# Designing a minibinder for a metallo-beta-lactamase domain protein

The target is a metallo-beta-lactamase domain-containing protein from the Terrabacteria group, possibly shown here as a single domain.

Target sequence: MDVIHTPGHTLGHICLYHRRSKTLIAGDAMNIQEGKLIGANPDFTHDLHEASVTLKRLSHYDIQRIVSYHGGVFEDHPNQAILSLTH

Starting binder: GEYEKEQKKAEKVLDIIFDILINNEAEIFGSVDPASMEVITPNGTIPAKPLPTKDGKTIYVFFEPFDSYEEILNRTFIINGKKYTSDEIAALA

Structure prediction before any mutation:
């Protein structure tokens, strides 16, 4: 299990990566709406710019599944979808 | 250093917990029903949430945000109806 520091939503926000299943537990760093992966909720995020920038740290992981606390599971080319949220 | 030791311990605890929740690999505890697992937090006890995957399998996740390794190490988990601190889980491996 890898603990990945992804500040932005909160100052100490972390994602968890389960290596055996290639599952990213993204918490509040990302949301899923109508099958689409979207960034952190602007109404509940401390620093939206930092939240977007720190997602680049996830590019080091082969991700087959994303779990968000809002919207559940995203499995449609997760690494490509994350990349589209980063700047 | 003590920080790196805490990091490795927290990652070990979470590895044990999520091997059960996601992969149903509970050999330290024998047989575990992931749907019965809970985590005790300052804001209450949170049950494992079932999530469907596109392969038709159900995985489980605790919807509890962690903002530090210290928060992970201060949690108590309920497994087979019994409470385990993170220290106790780390000691079982």
């Amino acid at each position: 299990m890898d603990v990945i520091h992804t500040p932005g939503h909160t100052l100490g926000h972390i994602c968890l990566y389960h290596r055996r299943s290639k599952t990213l537990i993204a918490g509040d760093a990302m949301n899923i709406q109508e099958g689409k992966l979207i960034g952190a909720n602007p109404d509940f995020t401390h620093d939206l710019h930092e939240a977007s920038v720190t997602l680049k740290r996830l590019s080091h992981y082969d991700i087959q599944r994303i779990v968000s606390y809002h919207g559940g599971v995203f499995e449609d080319h997760p690494n490509q979808a994350i990349l589209s949220l980063t700047h | 250093g003590e920080y790196e030791k805490e990091q490795k311990k927290a990652e070990k605890v979470l590895d044990i917990i999520f091997d059960i929740l996601i992969n149903n690999e509970a050999e330290i505890f024998g047989s575990v029903d992931p749907a019965s697992m809970e985590v005790i937090t300052p804001n209450g006890t949170i049950p494992a949430k079932p999530l469907p995957t596109k392969d038709g399998k159900t995985i489980y996740v605790f919807f509890e945000p962690f903002d530090s390794y210290e928060e992970i190490l201060n949690r108590t988990f309920i497994i087979n109806g019994k409470k385990y601190t993170s220290d106790e889980i780390a000691a079982l491996a």

All structures and binding changes described here are computed predictions, not experimental observations.

## Candidate 1

Is the target predicted to be bound less tightly after the binder mutations Ile22Leu and Leu51Ser?

Result: Yes, less tightly.

In the binder's first helix, Leu22 meets target His18 and Thr23 just as isoleucine does. In the third strand, Leu51 rests against target Val67 and Val73, whereas the small, polar serine only grazes Val73. Losing this hydrophobic contact is the likelier cost, though neither mutation is tested alone. The starting binder remains the template, the design on which the next candidate is built.

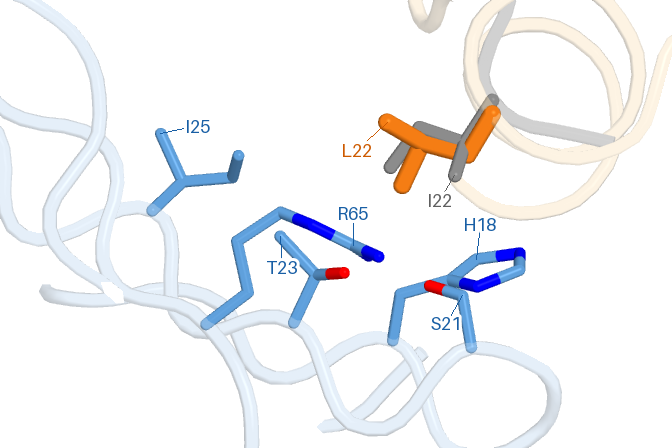
Ile22Leu near target His18 and Thr23, with the old side chain in gray, the new one in orange and target residues in blue. Here and below, any dashes link polar atoms that lie close in one sampled model; a bond that most other predictions lack is treated as absent in the text.

## Candidate 2

Would Lys54His with Phe66Met make this binder worse or better at its modelled binding?

Result: Neither better nor worse.

Both are loop positions. His54 keeps a backbone hydrogen bond to target Glu75 but loses lysine's bond to that residue's backbone. Phe66 contacts target Ile14, while the flexible methionine adds a backbone-to-backbone bond with it and reaches Cys15, Leu16, Ile25 and Tyr69. Binder Pro65 leaves target Tyr69. Gains and losses may cancel, and the template stays.

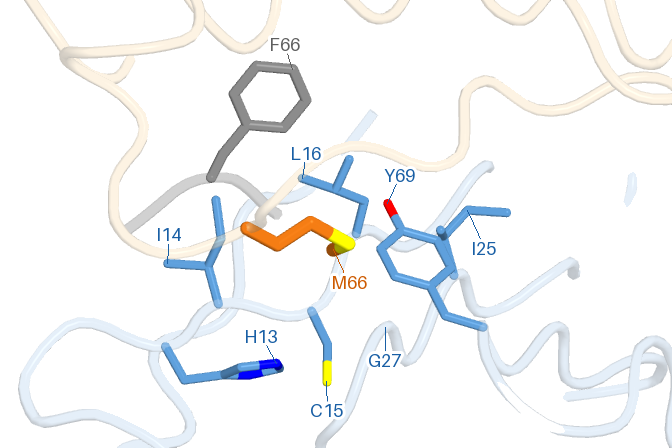
Phe66Met among target Ile14, Cys15, Leu16, Ile25 and Tyr69.

## Candidate 3

What is the expected binding outcome of Ile20Arg with Glu64Pro?

Result: Probably greatly diminished binding.

Binder position 20, in the first helix, makes no lasting target contact as either residue. The loop backbone at Glu64 hydrogen-bonds to target Tyr69, and that bond disappears with proline, which has no amide hydrogen and restricts the chain's shape. This could explain the drop, but arginine might also disturb the binder's fold. Both mutations are discarded.

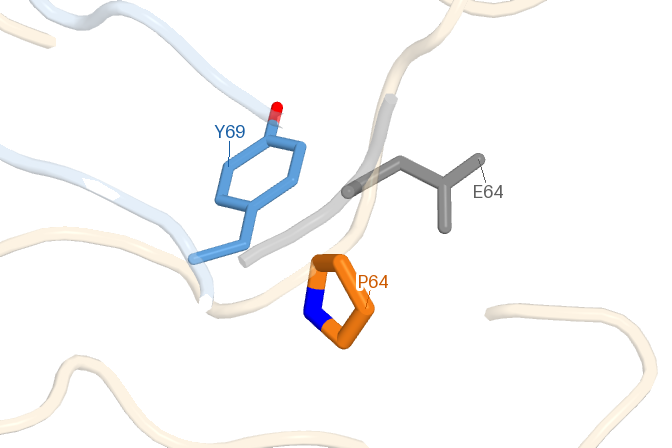
Glu64Pro beside target Tyr69.

## Candidate 4

Are Asp15Ser and Phe62Glu bad news for predicted binding?

Result: Yes, binding is expected to suffer.

Asp15, in the first helix, hydrogen-bonds to the backbone of target Met1, which serine hardly reaches. Loop residue Glu62 bonds to target Tyr69, but the backbone bond made by Phe62 is gone. Binder Leu14, Leu51 and Val61 lose contact with target Met1, Val67 and Ile25, respectively, and binder Asp67 nears the similarly charged target Asp28. Despite some new contacts elsewhere, the interface seems to fit less well, so the template stays.

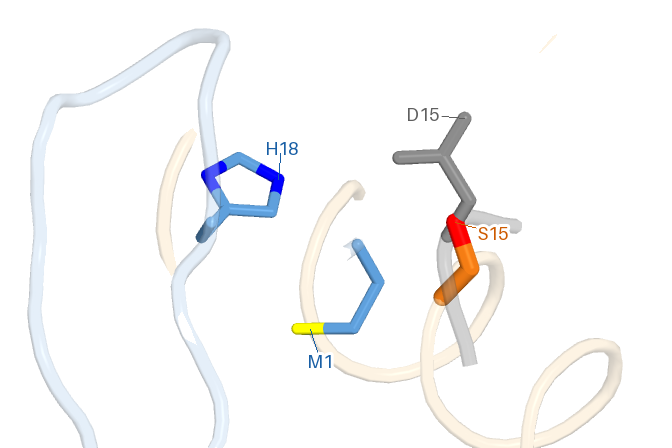
Asp15Ser near target Met1 and His18.

## Candidate 5

What consequence would you predict for target engagement from Phe63Glu?

Result: Probably no change in engagement.

Glutamate lies against target Tyr69 as phenylalanine does, although binder Val61 slips off target Ile25. This loop position apparently does not require an aromatic ring. The template keeps Phe63.

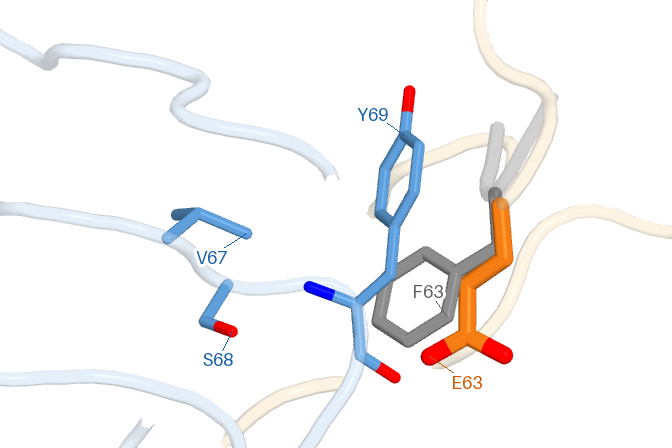
Phe63Glu beside target Val67, Ser68 and Tyr69.

## Candidate 6

What happens to predicted affinity when Leu14Ile and Asp15Glu are introduced?

Result: Predicted affinity holds steady.

In the binder's first helix, Ile14 preserves leucine's hydrophobic contacts with target Met1 and Leu16. Glu15 still lies against Met1 but gives up the hydrogen bond to its backbone, suggesting that this bond is dispensable. Neither mutation is carried forward.

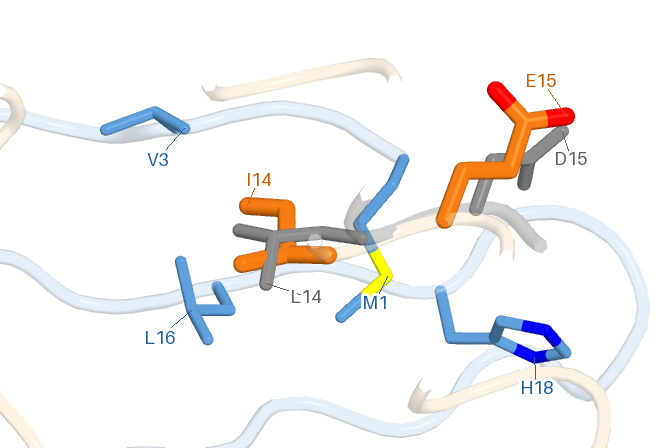
Leu14Ile and Asp15Glu near target Met1, Val3, Leu16 and His18.

## Candidate 7

Should we expect the target to be bound less tightly after Leu14Ser and Ile22Thr?

Result: Yes, less tightly in the model.

Both mutations put small polar residues on the first helix's binding face. Binder Ser14 keeps target Met1 but loses Leu16. Thr22 only brushes target His18 and Ser21, where isoleucine sits against His18 and Thr23. Reduced hydrophobic coverage probably matters, though its cost cannot be divided between the two. The template stays.

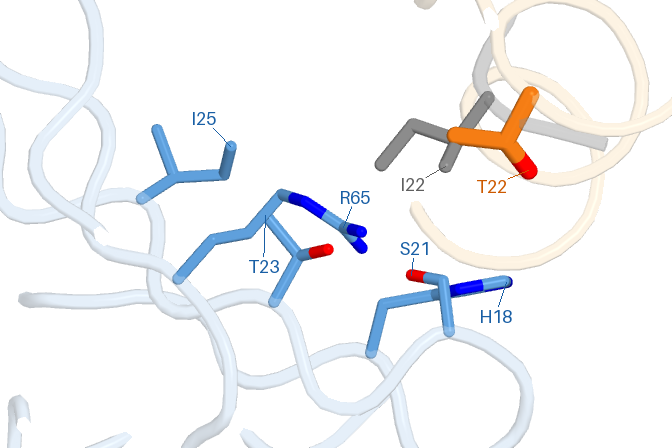
Ile22Thr near target His18, Ser21 and Thr23.

## Candidate 8

Hypothetically, would Pro42Lys make the binder worse or better at binding?

Result: Neither, according to the prediction.

Neither residue makes a persistent target contact from this binder loop, which likely explains why the added charge and flexibility matter little. The template keeps Pro42.

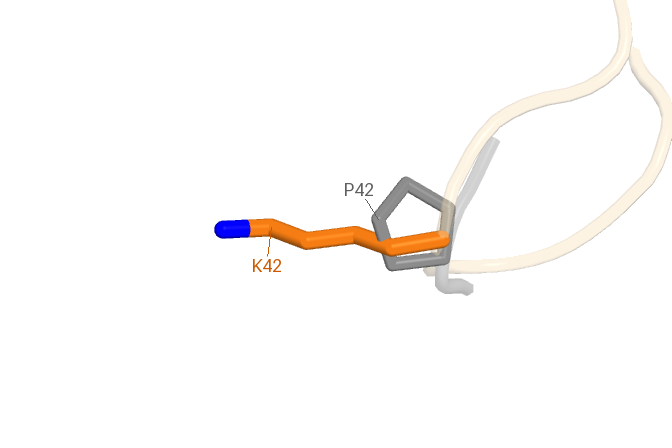
Pro42Lys, with no target residue close enough to be drawn.

## Candidate 9

What binding outcome is expected from Leu14Glu with Glu64Asp?

Result: Probably diminished binding.

Binder Asp64 preserves the backbone bond to target Tyr69. Binder Glu14, like serine earlier, keeps target Met1 but loses Leu16, and a carboxylate is a poor match for these nonpolar side chains. Binder Val61 and Pro65 also lose contact with target Ile25 and Tyr69, respectively. Position 14 is the stronger suspect, and the pair is discarded.

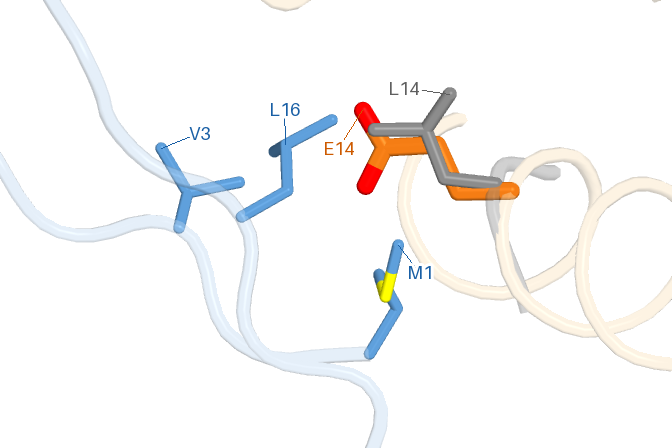
Leu14Glu near target Met1, Val3 and Leu16.

## Candidate 10

Honestly, are Ile59Phe and Pro65Ala bad news for modelled binding?

Result: Yes, predicted binding suffers badly.

In the binder's fourth strand, Ile59 only skims target Arg65 and Val67, while the larger phenylalanine presses against Ser21 and Arg65. Ala65 loses most of proline's contact with target Tyr69. Nearby loop residues gain contacts, but the first helix loses some, including the hydrogen bond from binder Asp19 to target His18. The bulky ring may displace the helix, or losing proline may loosen the loop. The template stays.

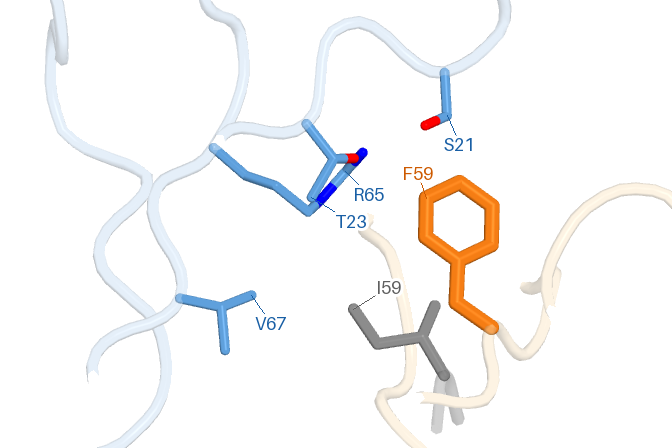
Ile59Phe near target Ser21, Thr23, Arg65 and Val67.

## Candidate 11

How do you predict target engagement will respond to the binder mutations Asn23Leu and Tyr69Ala?

Result: Probably stronger engagement.

Asn23, in the first helix, makes only glancing contact with target His18, Arg20 and Ser21. Leucine settles against His18 and Arg20, whose ring and long carbon chain can suit a nonpolar partner. In the second helix, Ala69 gives up tyrosine's contact with target Val3, while binder Gln7 now reaches Val3 and binder Glu11 reaches target Asp2.

Leucine may improve the fit, and removing tyrosine may make room for the first helix, but neither effect is isolated. Both mutations enter the template.

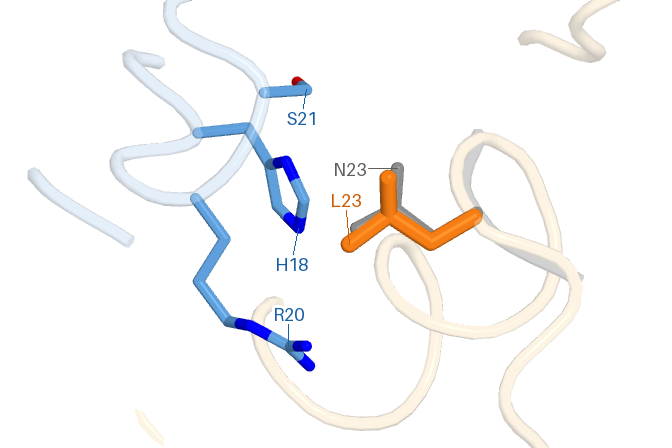
Asn23Leu near target His18, Arg20 and Ser21.

## Candidate 12

What happens to computed affinity when Glu64Ala is introduced?

Result: Computed affinity holds steady.

Alanine keeps the backbone hydrogen bond to target Tyr69, although neighbouring binder Pro65 loses its contact there. Together with the proline candidate, this suggests that the backbone at binder position 64 matters more than the acidic side chain. The template keeps Glu64.

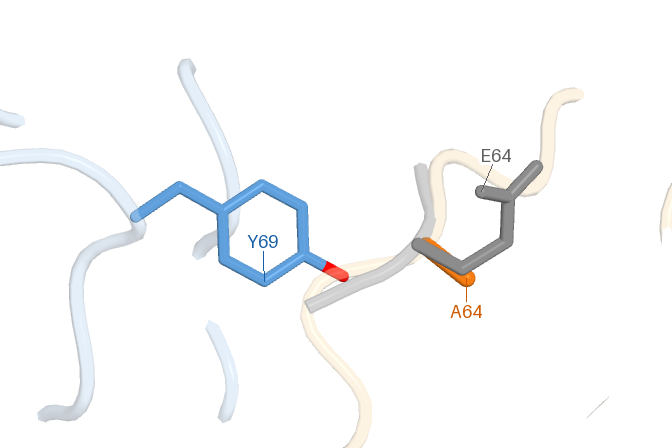
Glu64Ala beside target Tyr69.

## Candidate 13

Will the model have the target bound less tightly after Glu11Met?

Result: No, about equally tightly.

Glu11, in the first helix, contacts target Met1, Asp2 and Val3 and hydrogen-bonds to the Val3 backbone. Methionine exchanges that bond and the Asp2 contact for hydrophobic contact with target Leu16. Elsewhere, binder Leu23 reaches target Ser21, and binder Phe62 loses its backbone bond to target Tyr69. The trade appears even, and the template stays.

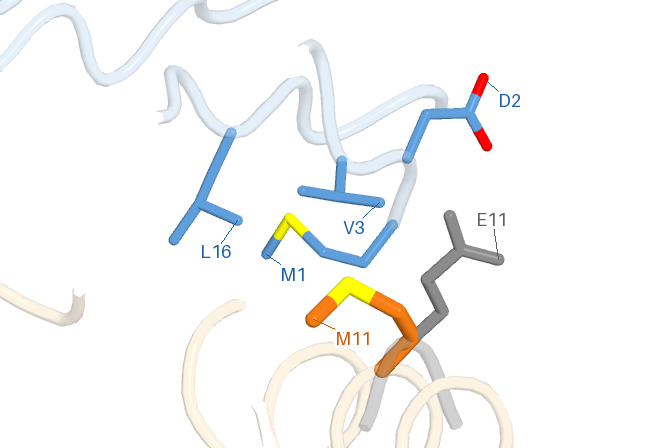
Glu11Met near target Met1, Asp2, Val3 and Leu16.

## Candidate 14

Would Asp15His leave the binder worse or better in predicted binding?

Result: Neither better nor worse.

Like glutamate earlier, histidine stays against target Met1 without bonding to its backbone. Binder Phe62 also loses its bond to target Tyr69. Position 15 may chiefly need enough length to reach Met1, which serine lacks. The template keeps Asp15.

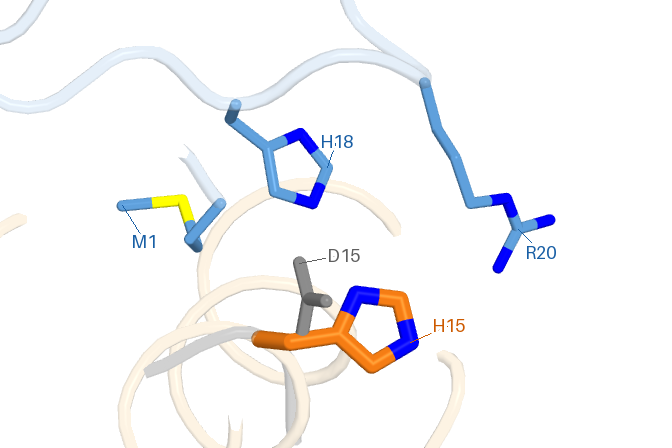
Asp15His near target Met1, His18 and Arg20.

## Candidate 15

What is the expected effect of Phe66Tyr on binding?

Result: Probably improved binding.

Tyrosine keeps this loop's contact with target Ile14, adds a backbone-to-backbone hydrogen bond with it and reaches target Leu16. Binder Phe63 also gains contact with target Val67. Methionine makes the same bond without a net gain, though alongside Lys54His and on an earlier template, so the bond alone may not be the explanation. An aromatic ring with a polar tip may seat the loop better. Tyr66 joins the template.

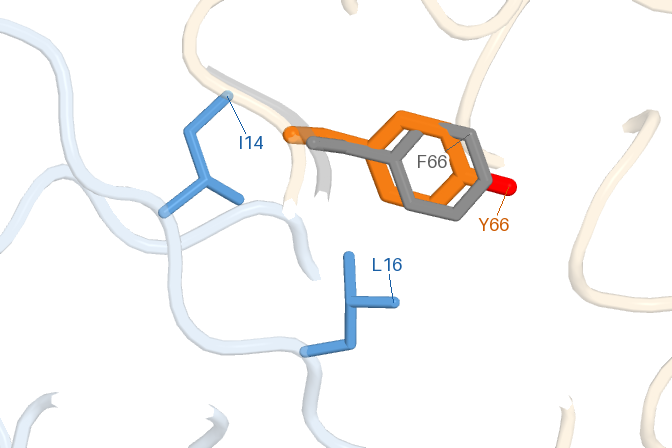
Phe66Tyr beside target Ile14 and Leu16.

## Candidate 16

Is Glu6Leu bad news for predicted binding?

Result: No, good news: predicted binding rises.

Position 6, early in the first helix, has no sustained target contact before or after, so its own contacts do not explain the gain. Binder Tyr3 does acquire a hydrogen bond to target His5. Leucine may help indirectly by steadying or repositioning this end of the helix. Leu6 joins the template.

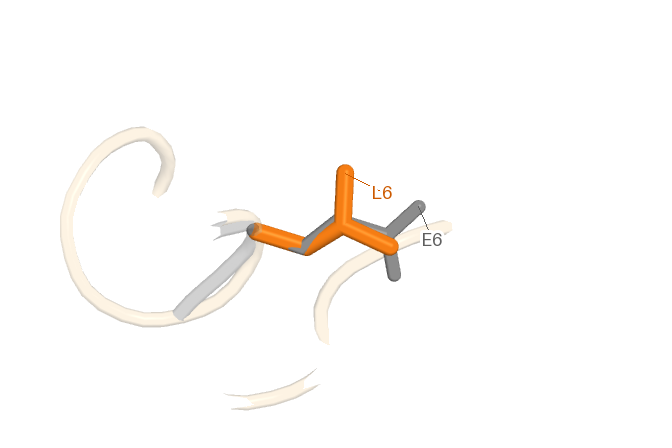
Glu6Leu, with no target residue near enough to be shown.

## The resulting design

The best design overall is candidate 16, which carries Glu6Leu, Asn23Leu, Phe66Tyr and Tyr69Ala. Its predicted binding is far better than that of the starting binder, and its interface is modelled with confidence.

Final binder: GEYEKLQKKAEKVLDIIFDILILNEAEIFGSVDPASMEVITPNGTIPAKPLPTKDGKTIYVFFEPYDSAEEILNRTFIINGKKYTSDEIAALA

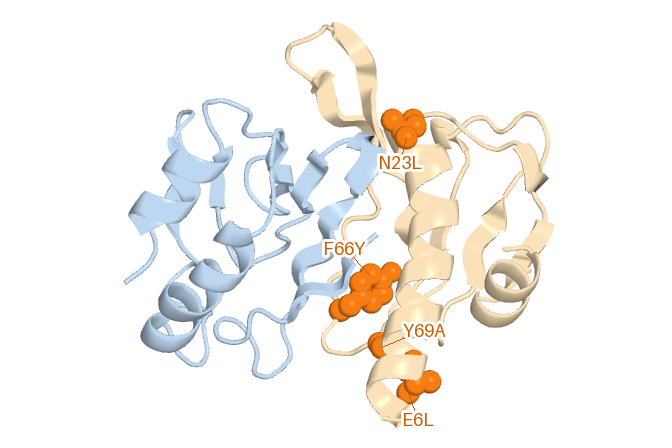
The final complex, with the target in pale blue, the binder in pale orange and the side chains that differ from the start as orange spheres.

## What this target wants from a binder

The predictions favor a first helix with a hydrophobic binding face. That means leucine or isoleucine at binder position 14 against target Met1 and Leu16, with Ile22 and Leu23 around target His18. Binder Phe18, never varied, lies between them against target Met1, His18 and Ile25. Polar residues flank this face: binder Tyr3, Gln7 and Glu11 hydrogen-bond to target His5 or the Val3 backbone, and binder Asp19 and Glu25 form salt bridges with target Arg20. Leu6 is favored despite lying off the interface.

On the binder's strands, Leu51 and Val61 cover the nonpolar target residues Ile25, Val67 and Val73. In the following loop, the backbone at positions 62 and 64 bonds to target Tyr69, and the predictions favor tyrosine at 66, next to target Ile14 and Leu16. Binder positions 11, 15, 42, 63 and 64 tolerate some substitution.

The predictions argue against polar or charged residues at binder position 14, small polar ones at 22 or 51, and proline at 64. They also disfavor Asp15Ser with Phe62Glu and, strongly, Ile59Phe with Pro65Ala. All of these warnings come from paired mutations, so the blame on any single residue remains an inference.